Engineer: The target is a thioesterase from Bacteroidota, possibly one domain of it: MSRIKLSIPDHFDYLTQMKLRIYDMNYGSHMGNDSVLSIVHEARVRFLASINAEEKNFYGLLLLMADSAIVYKKEAFYGDLLEIKISVSEIYSHGFELFYLISNVSHNLEIARIKTGMVCCDPITRKINRLPKKFAQKFR

The starting binder is a nanobody, numbered sequentially along its chain: QVQLVESGGGLVQPGRSLRLSCAASGYTISKSISAWYRQAPGKQRELVASISPRGFTYYADSVKGRFTISRDNGKNTVYLQMNSLKPEDTAVYYCNVDLSQYWGQGTQVTVSS

Modelled complex:
Amino acid sequence: MSRIKLSIPDHFDYLTQMKLRIYDMNYGSHMGNDSVLSIVHEARVRFLASINAEEKNFYGLLLLMADSAIVYKKEAFYGDLLEIKISVSEIYSHGFELFYLISNVSHNLEIARIKTGMVCCDPITRKINRLPKKFAQKFR
Amino acid sequence: QVQLVESGGGLVQPGRSLRLSCAASGYTISKSISAWYRQAPGKQRELVASISPRGFTYYADSVKGRFTISRDNGKNTVYLQMNSLKPEDTAVYYCNVDLSQYWGQGTQVTVSS
């Protein structure tokens, strides 16, 4: 059985930092596997804000997560300072792929690699919609 | 060989401005994220601001609205404009490019009345 592999892209489009909070911990006193998606969700919201967008208003559309893949590398603990890097790694006709690299600045370690598939939807019809050209042009 | 040279630090009174520069050689800064970090005595080095190849920016909450990161690709230089400086901005400021291990010596910023 082969494991999921995620290659680090050649460049990143956005960088942010977050301290791990008690709400990010699991019973075993380290960052929970499910908390990774919550952490990258916050990072994604910050990235979108940097281009004057939101998930509920992405150039007039809804932006939804269609799928995700996570590769865990190292554990992280309460109070650790994380650095999250985002790449718009692939552009599709109706969405795009985001790659996230999480590093632990406190201990200089790679924590996780994450990929989320993002799709655009019409907020009224709820049907899949084409990716706005303004967004695609920013990443050509 | 990549080199990063920070400049523009100094001693200033609260409310004043400084502009930091980071000149890069041996690397084209427009290819990757450029970032400013700072480290105060007894604290971890923290990300202050970053700018991506496509111009997307990040600012730490403590500096948002006061600091502006910018880049001049022709001079291969990244800048940090620091307005409305506060005593808590006192730190050594470091430039970093491509998330590599390349760090300059840093430039001291001291905000004191």

Where does it sit?

Analyst: It covers the target's strand from D13 to Q17, neighbouring E83 and K85, and a helical patch including F47, I51, K138 and F139. CDR2 supplies many contacts, alongside framework residues, CDR1 and CDR3. All structures and binding outcomes here are computational estimates, not measurements.

Engineer: The first variant is Y58->D in CDR2, where tyrosine lies against target Y14, L15 and T16. What happens?

Analyst: It is predicted to diminish binding. No reliable pose emerges, but a short, charged aspartate probably cannot cover the strand as the ring does.

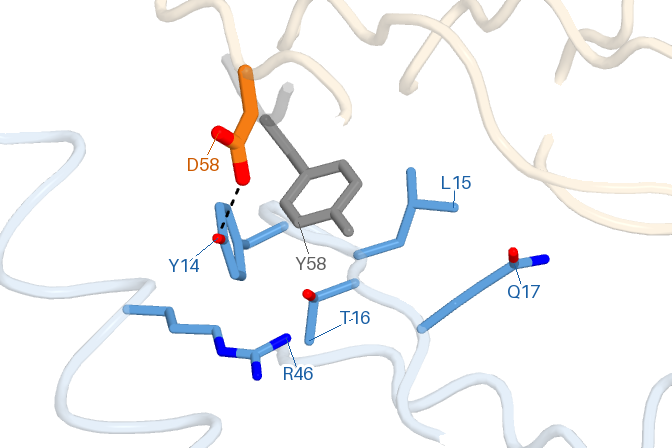
Y58->D near target Y14, L15 and T16, with the old side chain gray, the new one orange and target residues blue. Throughout, dashed lines are the polar contacts of just the one model drawn; only those that persist from model to model count as bonds in the text.

Engineer: And R54->K? This CDR2 arginine pairs with target D13, hydrogen-bonds to K138's backbone and rests on F139.

Analyst: Predicted binding is essentially unchanged, so arginine stays. Lysine keeps the salt bridge and F139 contact, which apparently suffice without that hydrogen bond.

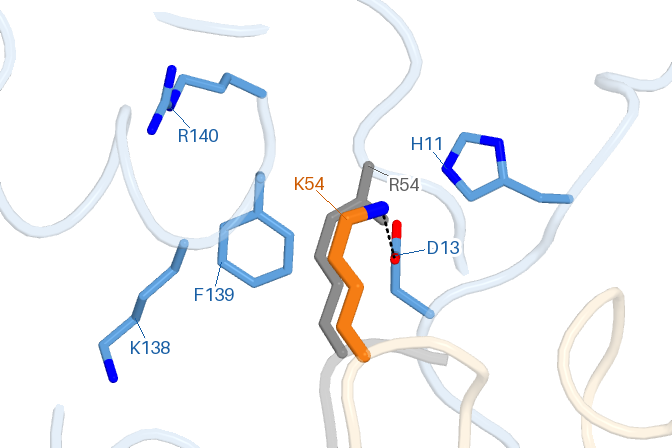
R54->K near target D13, K138 and F139.

Engineer: What about S50->E with T57->N in CDR2? The serine contacts target L15, while the threonine only grazes target Y14 and S50.

Analyst: Together they are predicted to diminish binding sharply, leaving no dependable pose. Glutamate may be too large and charged beside leucine, though the effects are not separable.

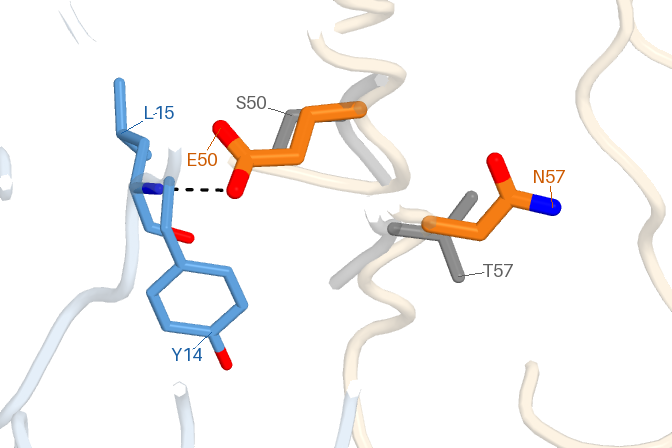
S50->E and T57->N near target Y14 and L15.

Engineer: Take R54->I with Q101->H. The arginine links target D13, K138 and F139; the CDR3 glutamine has no lasting contact.

Analyst: This pair is predicted to diminish binding. The pose is uncertain, but isoleucine cannot form a salt bridge, a plausible cost.

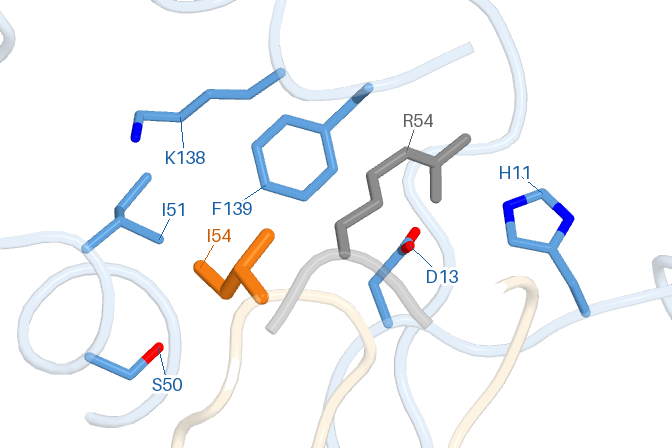
R54->I near target D13, K138 and F139.

Engineer: How does F56->V fare? The CDR2 ring sits against target F47, I51, K138 and F139.

Analyst: It is predicted to boost binding and becomes the working design. Valine contacts target Y14, F47, I51 and F139, while binder R54 gains hydrogen bonds from its own backbone to K138 and to R140's backbone. A smaller hydrophobic group may let the loop settle closer.

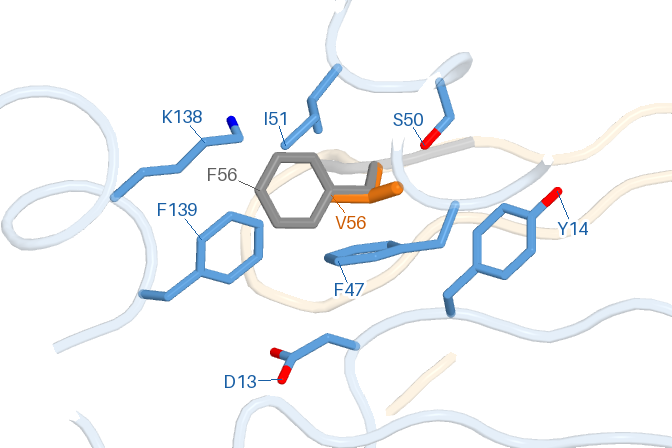
F56->V among target Y14, F47, I51 and F139.

Engineer: Suppose binder S50, beside target L15, gets the replacement S50->A.

Analyst: That is predicted to diminish binding. Alanine still touches L15, so the contacts leave this unexplained; the hydroxyl may matter.

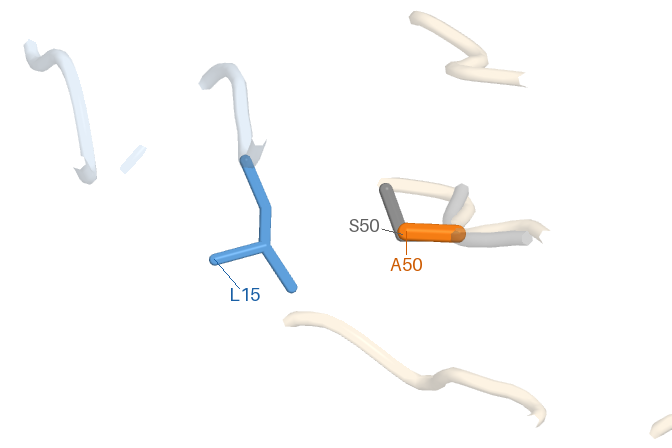
S50->A beside target L15.

Engineer: What of V56->N, where valine nestles among target Y14, F47, I51 and F139?

Analyst: A steep drop in binding is predicted. Asparagine hydrogen-bonds to target D13's backbone but gives up that packing, and binder R54's backbone loses its bond to K138. One polar bond seems poor compensation in a hydrophobic patch.

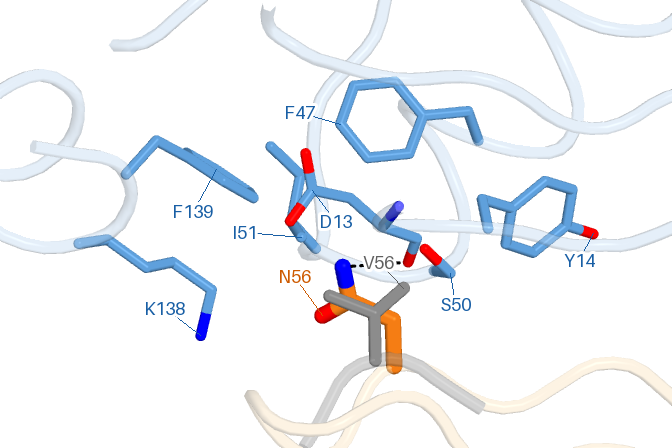
V56->N near target D13, Y14, F47, I51 and F139.

Engineer: Consider I33->T with R54->P. The CDR1 isoleucine covers target F12, Y14 and L15; the arginine engages D13 and K138 through R140.

Analyst: They are predicted to diminish binding greatly, with no trustworthy pose. Threonine offers less hydrophobic surface, and proline lacks both charge and a backbone NH, so either could be responsible.

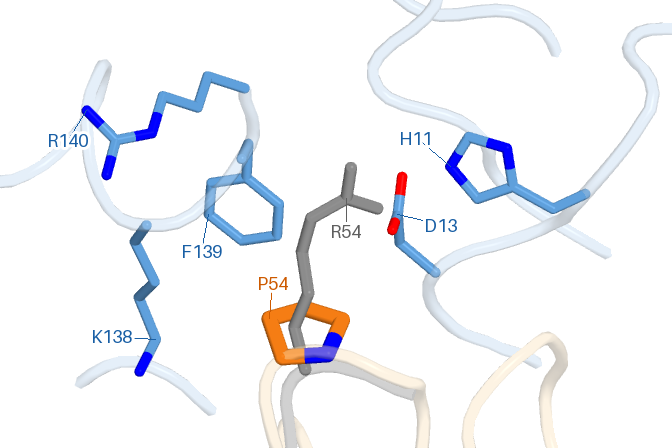
R54->P near target D13, K138, F139 and R140.

Engineer: And A35->I in CDR1, where alanine just brushes target L15?

Analyst: It is predicted to diminish binding severely. Isoleucine does meet L15, but binder L47 loses target T16, binder S50 loses L15, and R54's backbone bond to K138 disappears. The added bulk probably wedges the surfaces apart.

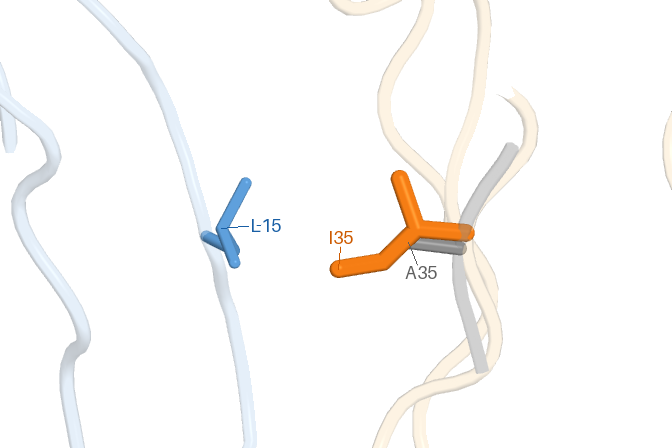
A35->I beside target L15.

Engineer: How about V56->I with Y58->V? The valine touches target Y14, F47, I51 and F139, and the tyrosine spans Y14 to T16.

Analyst: The combination is predicted to diminish binding. I56 keeps only target I51 and F139, and V58 only Y14. Binder Y37 gains packing against target E83, but L47 loses T16, and S52 and R54 each lose a hydrogen bond. Both replacements may loosen the fit.

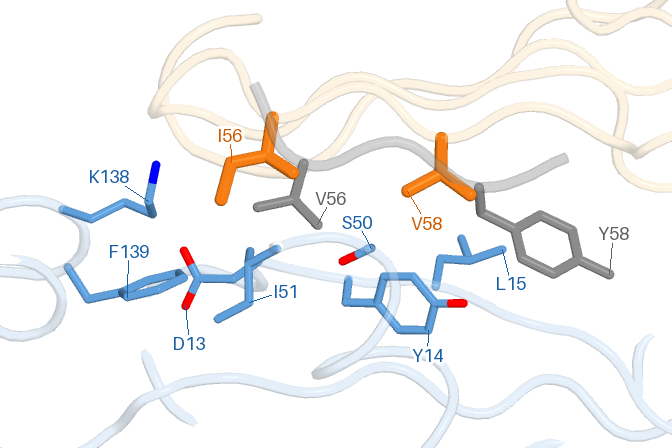
V56->I and Y58->V near target Y14, L15, I51 and F139.

Engineer: In CDR3, L99 now scarcely reaches target K85. What does L99->D do?

Analyst: It is predicted to boost binding and joins the working design. Aspartate forms a salt bridge with K85, likely a better partner for lysine than a glancing leucine.

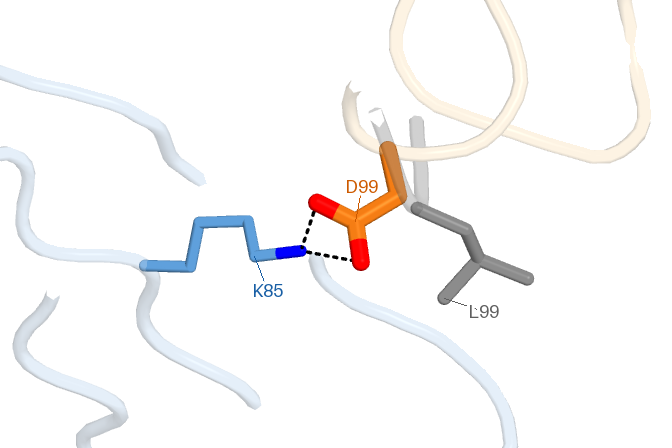
L99->D beside target K85.

Engineer: Then R54->L with D99->F? The old residues pair with target D13 and K85 respectively, and arginine also holds K138 through R140.

Analyst: These are predicted to diminish binding heavily. No convincing pose results, presumably because two salt bridges go at once.

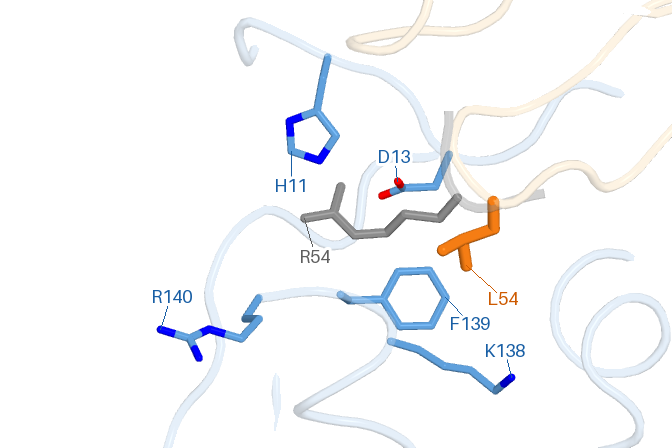
R54->L near target D13, K138 and F139.

Engineer: What about P53->L in CDR2, where proline lightly touches target F12?

Analyst: The replacement is predicted to diminish binding, although leucine reaches target H11. Proline's rigidity may help shape the loop.

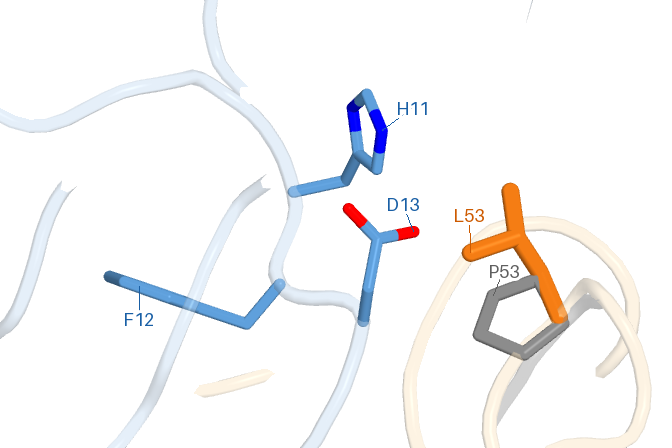
P53->L near target H11 and F12.

Engineer: Take R54->K with S100->G. Arginine engages target D13 and K138 through R140; the CDR3 serine skims N108.

Analyst: Together they are predicted to boost binding, and both enter the working design. Lysine keeps the D13 salt bridge, K138 backbone bond and F139 packing, and hydrogen-bonds to F139's backbone. Glycine makes no persistent contact, but binder D98 takes over target K85 from D99. Since lysine alone was neutral earlier, glycine's flexibility may help, though no variant isolates it.

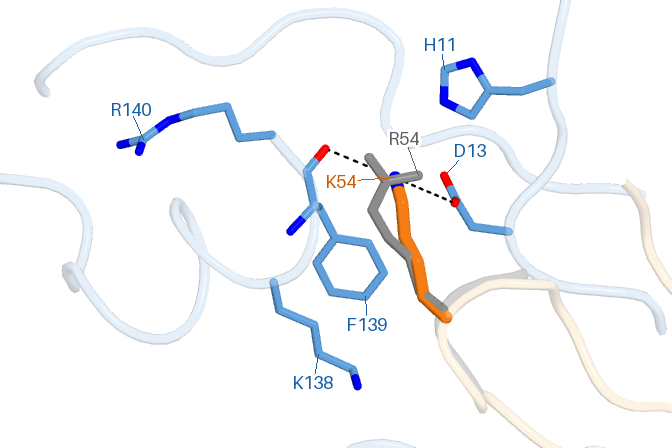
R54->K near target D13, K138, F139 and R140.

Engineer: And T57->I with Q101->K? Threonine grazes target Y14 and S50, and glutamine has no regular partner.

Analyst: Predicted binding holds about level, so neither is kept. Both positions remain peripheral. Binder D98 loses target K85 and Q44 loses L81, and why that costs so little is unclear.

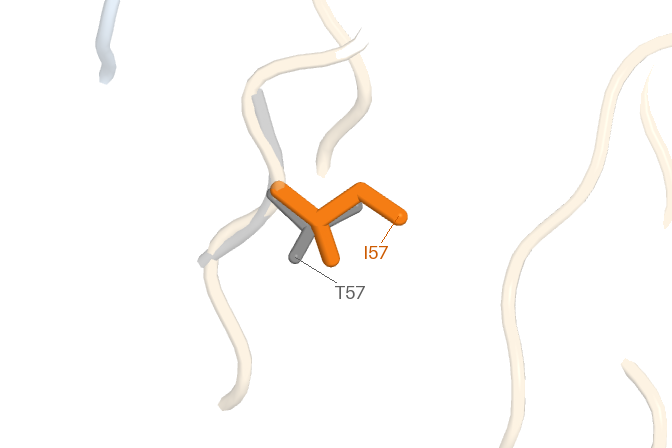
T57->I, with no target residue close enough to be drawn.

Engineer: What if T57->A accompanies Y58->D? Threonine is marginal to target Y14 and S50, while tyrosine covers Y14 to T16.

Analyst: That is predicted to diminish binding substantially. Alanine stays marginal. Aspartate hydrogen-bonds to target Y14 and T16 but packs only against Y14, and K85 switches back to binder D99. Given Y58->D's earlier result alone, losing the ring is the likelier cause.

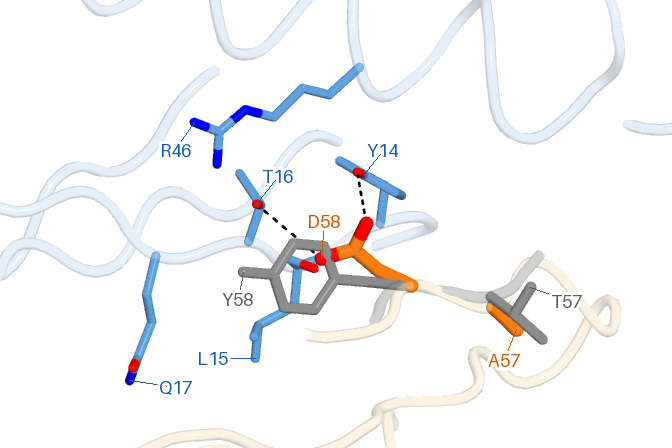
Y58->D and T57->A near target Y14, L15 and T16.

Engineer: How does P53->A fare, given proline's faint contact with target F12?

Analyst: It is predicted to diminish binding. Alanine makes no stable contact. Binder D99 gains a backbone bond to target K85, but S52 loses its bond to D13, and Q44 and D98 lose packing. With larger and smaller replacements both unfavorable, proline probably matters for loop shape.

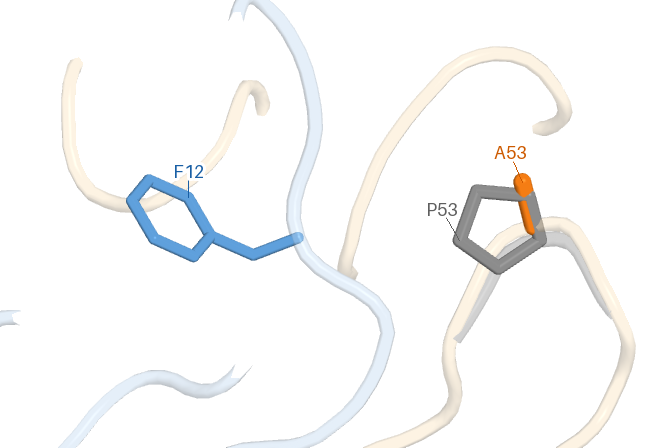
P53->A near target F12.

Engineer: Which design comes out best overall?

Analyst: The one carrying F56->V, L99->D, R54->K and S100->G: QVQLVESGGGLVQPGRSLRLSCAASGYTISKSISAWYRQAPGKQRELVASISPKGVTYYADSVKGRFTISRDNGKNTVYLQMNSLKPEDTAVYYCNVDDGQYWGQGTQVTVSS

Together these are predicted to boost binding greatly over the start, with a confidently modelled interface.

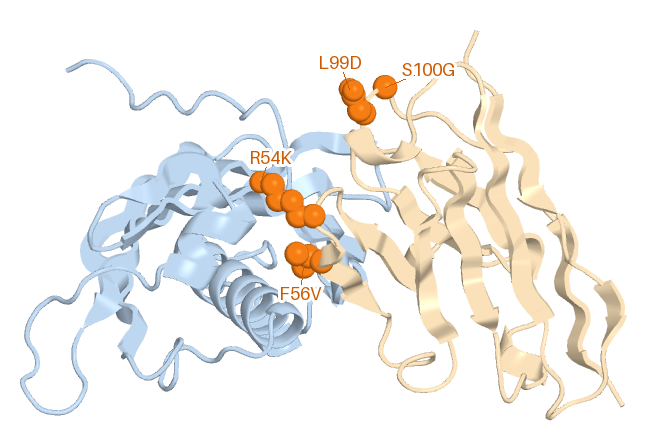
The final complex, with the target pale blue, the binder pale orange and side chains differing from the start as orange spheres.

Engineer: So what does this target want from a binder?

Analyst: The predictions favor hydrophobic cover for the target's F12 to Q17 stretch, supplied by binder I33, L47 and Y58, with S50 and S52 hydrogen-bonding to its backbone. They favor compact valine at 56 against target Y14, F47, I51 and F139, lysine or arginine at 54 for target D13, and a CDR3 aspartate at 98 or 99 near target K85. Binder Y37 and Q44 add hydrogen bonds to target E83 and S106, though neither is varied. Keep P53, and avoid bulk at 35, a polar residue at 56, loss of the ring at 58 and, more tentatively, glutamate at 50 or an uncharged residue at 54.